User: The target is zebrafish EEF1A lysine methyltransferase 1.

Target sequence: MSQFWYSEETASRLAEELLQQAGEHGRIACLSAPSVYQKLKQLESVRSDGVSAVLLEFDRRFAAYGDEFVFYDYNNPLCLPEDLLPQSFDIVIADPPYLSEECLSKVTLTVKHLTKGKILLCTGAIMEEHAGKLLDLKMCSFLPRHNHNLANEFRCYVNYESRLLS

Starting minibinder: SEEEEREERERQIRELLAEEERENPDSPAAKKALELAEAGKFEELREFAKQGEDIDEYQIGRMVNYVLPP

All structures and binding outcomes here are predicted, not measured.

The first design changes binder Tyr58 to Arg in helix 4. The start has no reliable pose, so the tyrosine's contacts are unknown. Does the mutant bind better?

Expert: No, predicted binding stays about the same. Arg58 lies against target Phe58, Tyr74 and Tyr98 and forms a salt bridge with Asp73, but these contacts bring no clear gain. The start remains the incumbent.

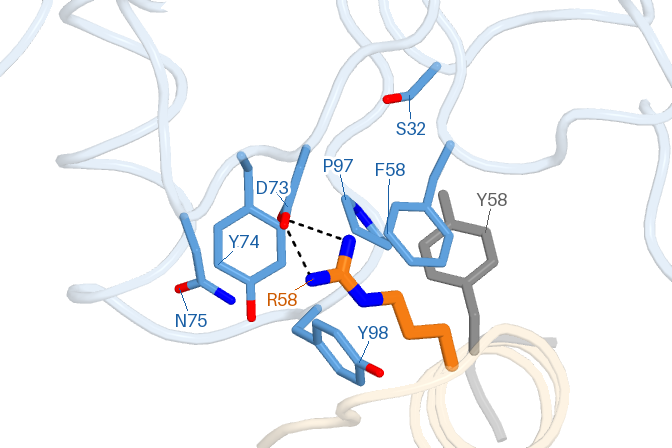
Tyr58 to Arg, with the old side chain gray, the new one orange, and target residues including Phe58, Asp73 and Tyr98 blue. In every panel, a dashed line is a polar contact in that particular model; the text goes by what most predictions agree on, which may be fewer bonds.

User: Binder Asn65, in helix 4, has no defined contacts either. Should I worry about Asn65 to Phe?

Expert: Yes, predicted binding is probably worse. There is still no dependable pose to explain why, and the mutation is dropped.

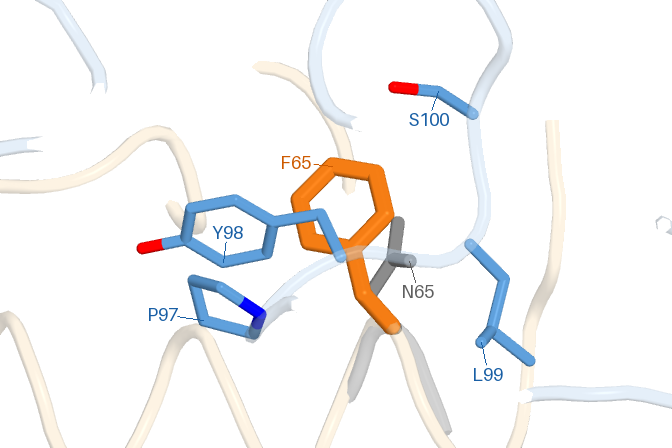
Asn65 to Phe near target Tyr98 and Leu99.

User: Is binding preserved with Glu53 to Tyr, at a binder loop position with no known partners?

Expert: Yes, it is predicted to be essentially preserved. The binder's placement remains uncertain, and the incumbent stays.

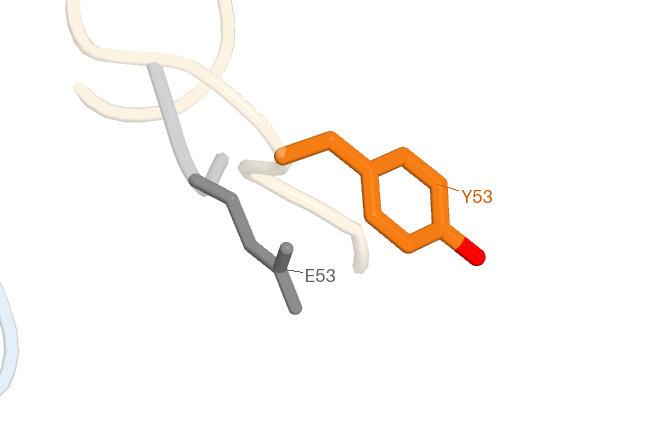
Glu53 to Tyr, with the old binder overlaid on the new pose and no target residue close enough to draw.

User: Binder Ile55, in helix 4, also lacks assignable contacts. Does Ile55 to Pro tighten or loosen binding?

Expert: It tightens it greatly in the prediction, making this the incumbent. The binder now docks convincingly, with Pro55 against target Asp59 and Arg61. Proline suits the beginning of a helix, so it may steady helix 4 while supplying a compact contact surface.

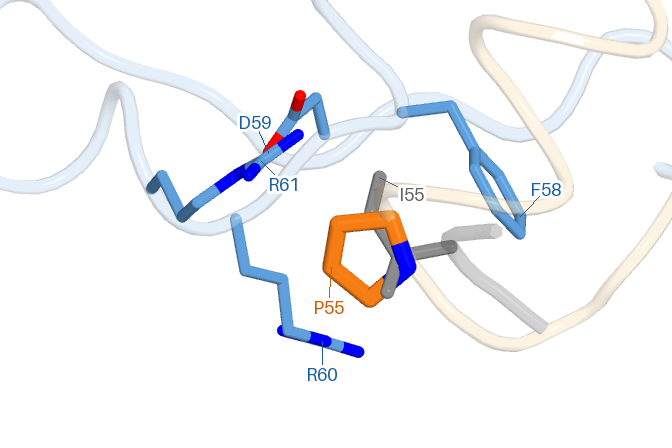
Ile55 to Pro near target Asp59 and Arg61.

User: The next design combines Arg9 to Asn, Lys50 to Tyr, Asp56 to Met and Arg62 to Asn. Arg9 in helix 1 grazes target Ala151 and Asn152, and Lys50 in helix 3 grazes Tyr98. In helix 4, Asp56 pairs with target Arg61, while Arg62 pairs with Asp95, hydrogen-bonds to the Ser32 and Asp95 backbones and touches Pro97. Is affinity enhanced?

Expert: No, predicted affinity is sharply diminished, so the incumbent stays. The pose becomes unreliable, plausibly because two salt bridges disappear, though no single mutation can be blamed.

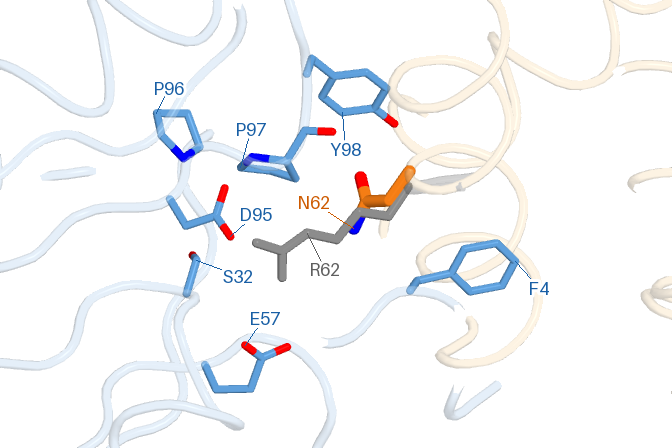
Arg62 to Asn near target Ser32, Asp95 and Pro97.

User: Binder Gln59, in helix 4, touches target Met1 and hydrogen-bonds to Asp59. Does Gln59 to Asn raise, lower or preserve binding?

Expert: It preserves predicted binding and is not adopted. The shorter amide still bonds to target Asp59 and also reaches Gln3, so either length seems adequate.

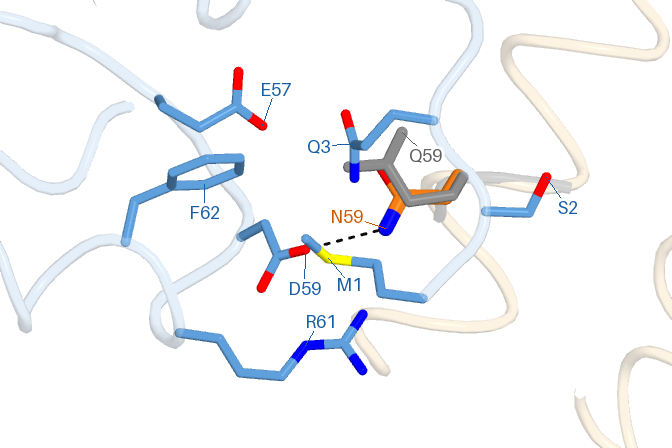
Gln59 to Asn near target Gln3 and Asp59.

User: In the incumbent, binder Tyr58 rests against target Phe58 and Pro97. Does Tyr58 to Ser improve binding?

Expert: No, it is predicted to bind far worse and is discarded. No convincing pose remains, probably because serine is too small to replace the ring's packing against those nonpolar side chains.

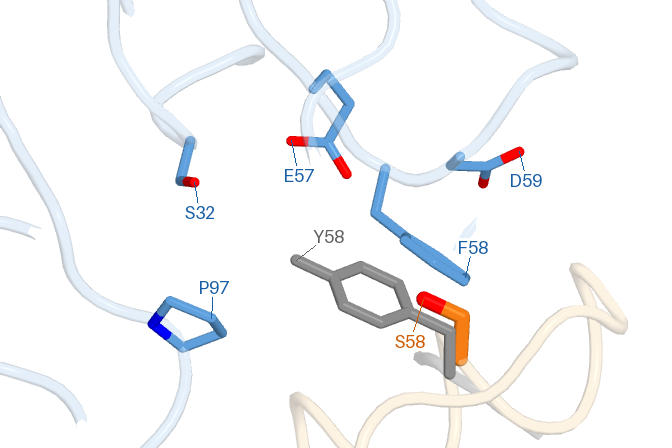
Tyr58 to Ser near target Phe58 and Pro97.

User: Binder Glu20, in helix 1, only brushes target Met1 and Gln3. Could Glu20 to Tyr wreck binding?

Expert: No, it seems to leave predicted binding alone, and the incumbent holds. Tyr20 meets target Gln3 and hydrogen-bonds to Arg61, but binder Tyr66 and Pro69 lose some packing, which may cancel the gain.

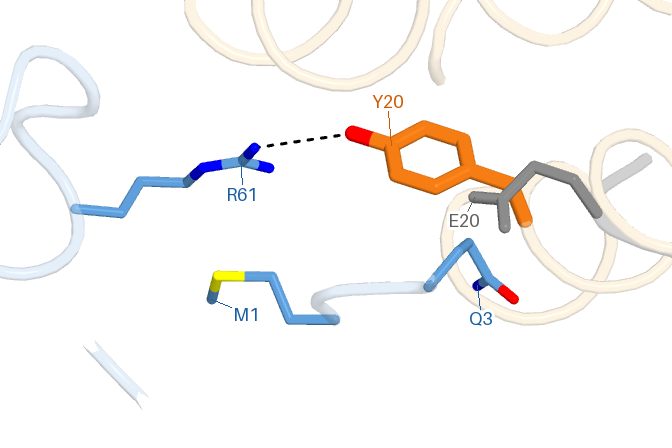
Glu20 to Tyr near target Met1, Gln3 and Arg61.

User: Binder Arg62 engages target Ser32, Asp95 and Pro97. Is binding preserved with Arg62 to Ser alone?

Expert: No, modelled binding is greatly reduced, so arginine stays. Serine touches target Pro97 and bonds to its backbone, but apparently lacks the reach and charge to engage Ser32 and Asp95.

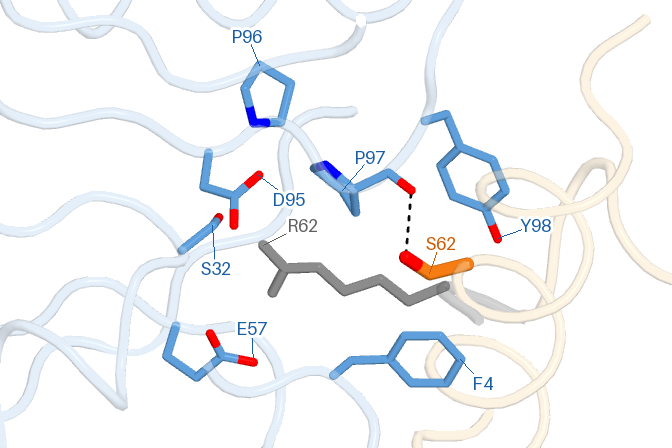
Arg62 to Ser near target Ser32, Asp95 and Pro97.

User: Binder Glu19, in helix 1, contacts target Gln3 and hydrogen-bonds to His148. With Glu19 to Thr, is binding tighter or looser?

Expert: Seemingly neither, by prediction, and the incumbent is unchanged. Threonine only skims target His148, suggesting that this hydrogen bond is dispensable.

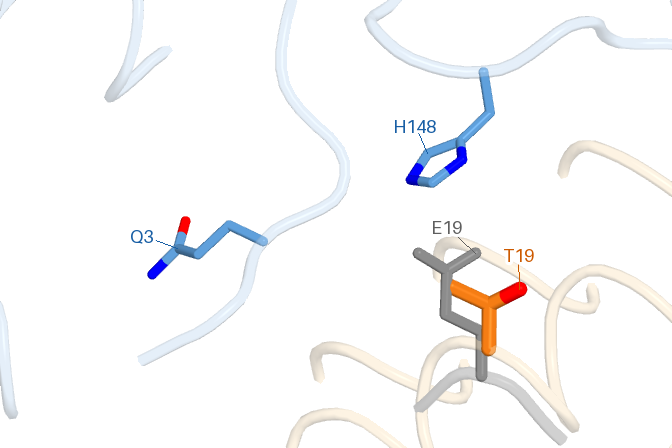
Glu19 to Thr near target Gln3 and His148.

User: Binder Asn65 now sits against target Tyr98 and hydrogen-bonds to the Leu99 backbone. Does Asn65 to Ser enhance affinity?

Expert: Yes, predicted affinity is enhanced, and this becomes the incumbent. Serine keeps both interactions, while binder Tyr58 gains a hydrogen bond to target Glu57 and packing against Asp59. A smaller polar residue may let the helix settle better, consistent with bulky phenylalanine's probable penalty earlier.

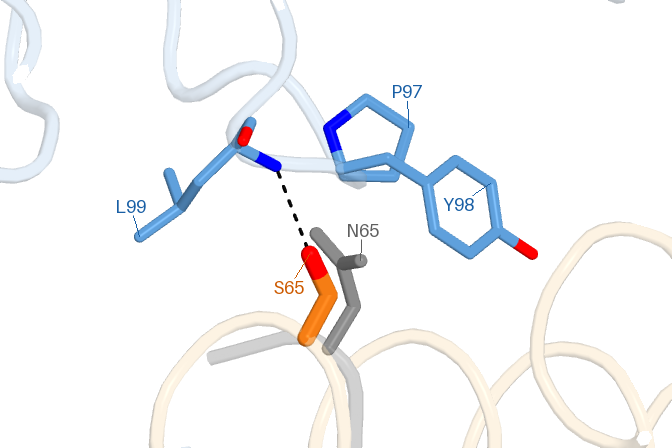
Asn65 to Ser near target Tyr98 and Leu99.

User: Consider Arg9 to Thr, Glu19 to His, Lys50 to Ile and Tyr58 to Arg together. In this incumbent, Arg9 grazes target Ala151 and Asn152, Glu19 grazes His148, and Lys50 grazes Tyr98. Binder Tyr58 contacts target Glu57, Phe58, Asp59 and Pro97. Is binding raised, lowered or preserved?

Expert: It is lowered steeply in the prediction, and none of these is kept. The design has no trustworthy pose. Losing the Tyr58 ring is a plausible cause, given the serine result, but is not isolated here. Arginine's earlier neutrality came in a binder with no settled pose to lose.

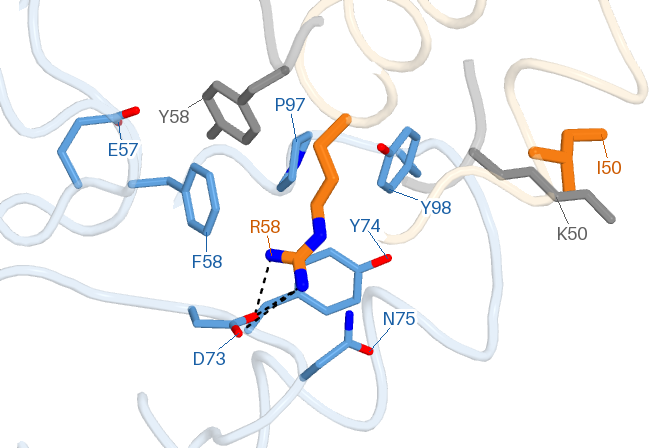
Tyr58 to Arg and Lys50 to Ile near target Phe58, Pro97 and Tyr98.

User: Binder Arg62 now forms salt bridges with both target Glu57 and Asp95. Does Arg62 to Thr make it bind better?

Expert: No, computed binding is far worse, so the incumbent stands. Like serine, threonine contacts target Pro97 and its backbone but cannot pair with the acids. The pose shifts, and binder Asp56 loses its salt bridge to target Arg61, suggesting that Arg62 positions the whole helix.

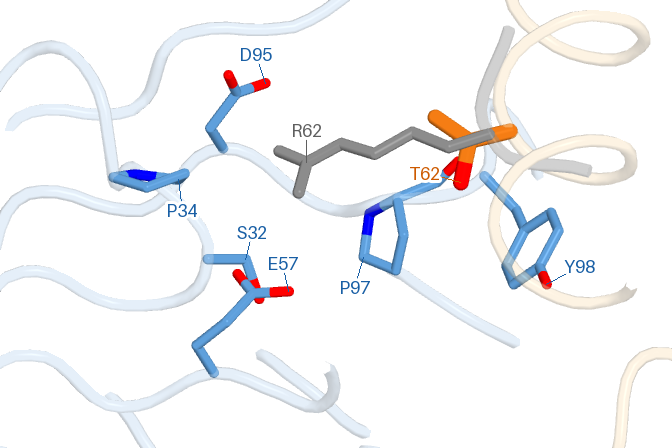
Arg62 to Thr near target Glu57, Asp95 and Pro97.

User: Another design combines Glu21 to Val in helix 1 with the loop mutations Gly52 to Pro, Pro69 to Gly and Pro70 to Val. Glu21 has no lasting target contact, and Gly52 brushes target Phe58 and Tyr98. Pro69 rests on target Leu99, Ile126 and Asn152, while Pro70 skims Leu99. Should I worry?

Expert: No, binding is expected to improve, and all four enter the incumbent. Pro52 packs against target Phe58, and binder Arg9 against target Asn152. Val21 makes no steady contact, while Gly69 and Val70 touch the target only lightly. Proline may stiffen its loop as well as adding contact, but the contributions cannot be separated.

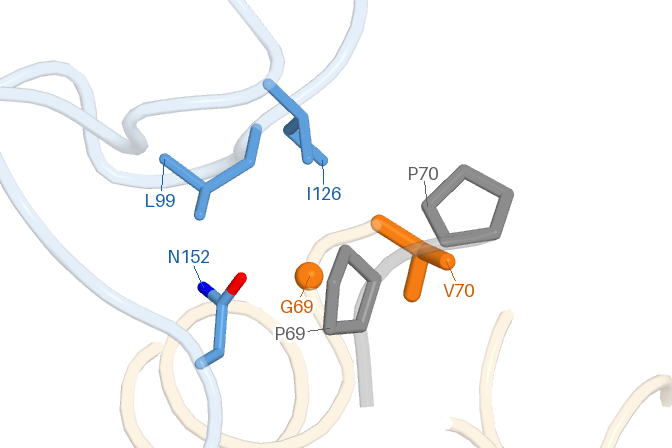
Pro69 to Gly and Pro70 to Val near target Leu99, Ile126 and Asn152.

User: The binder's terminal Val70 grazes target Tyr98, Leu99 and Ser100. Is binding preserved with Val70 to Asn?

Expert: Yes, essentially preserved in the model, and valine stays. Asparagine just brushes target Leu99, so this position probably contributes little.

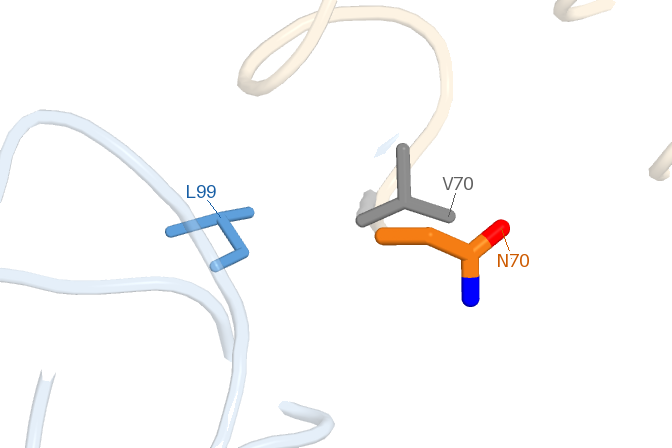
Val70 to Asn near target Leu99.

User: Take Arg9 to Gly, Ser27 to Asn, Glu43 to Asp and Gln59 to Asn. Arg9 touches target Asn152, and Gln59 contacts target Met1 and Asp59. Ser27, in a loop, and Glu43, in helix 3, have no steady target partners. Is binding tightened or loosened?

Expert: Slightly loosened, by the look of the prediction, so the incumbent remains. Asn59 keeps both contacts, Asn27 and Asp43 gain none, and Gly9 merely grazes target Ala151. Glycine may cost packing and helix stability, though this design does not isolate it.

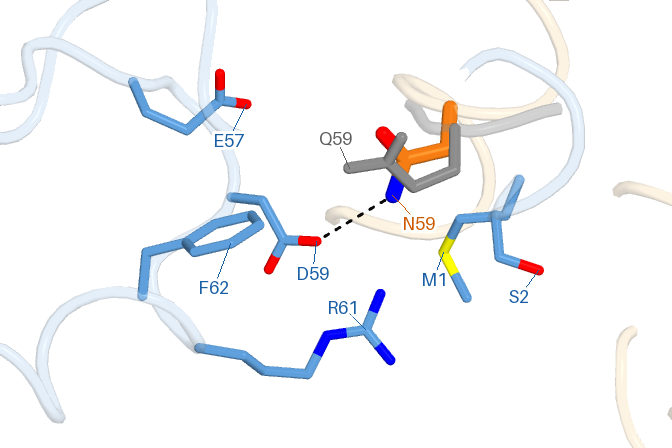
Gln59 to Asn near target Met1 and Asp59.

User: Which design is best overall?

Expert: The incumbent carrying Glu21 to Val, Gly52 to Pro, Ile55 to Pro, Asn65 to Ser, Pro69 to Gly and Pro70 to Val. It has a confidently modelled interface and is predicted to bind far better than the start.

Final sequence: SEEEEREERERQIRELLAEEVRENPDSPAAKKALELAEAGKFEELREFAKQPEDPDEYQIGRMVSYVLGV

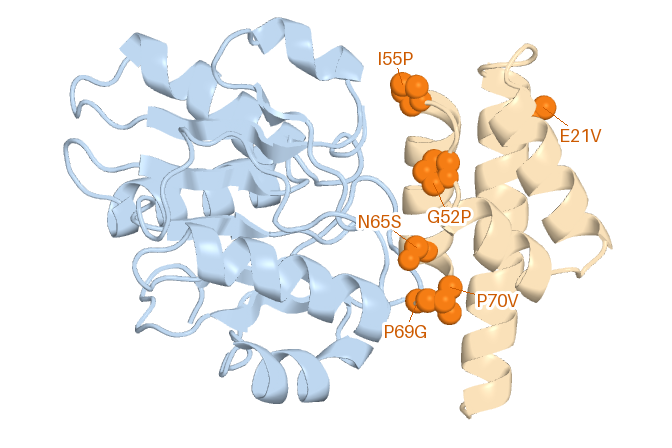
The final complex, with the target pale blue, the binder pale orange and side chains that differ from the start as orange spheres.

User: What does this target want from a binder?

Expert: The predictions favor an interface built on helix 4. That means proline at binder position 55 against target Asp59 and Arg61, an aromatic ring at 58 against target Phe58 and Pro97, and a long, positive arginine at 62 reaching target Glu57 and Asp95. Position 65 suits a small polar residue that bonds to the target's Leu99 backbone.

Binder Asp56 pairs with target Arg61, Pro52 meets target Phe58, and Tyr66 bonds to target Asp95 while packing against Pro97, Leu99 and Phe154, though none is tested alone. From helix 1, Gln12 and Leu16 contact the target loop spanning His148 to Ala151.

The single mutations at binder positions 19, 20, 59 and 70 change little. The predictions argue against shortening Arg62, removing the Tyr58 ring from the docked binder and, less certainly, adding bulk at 65.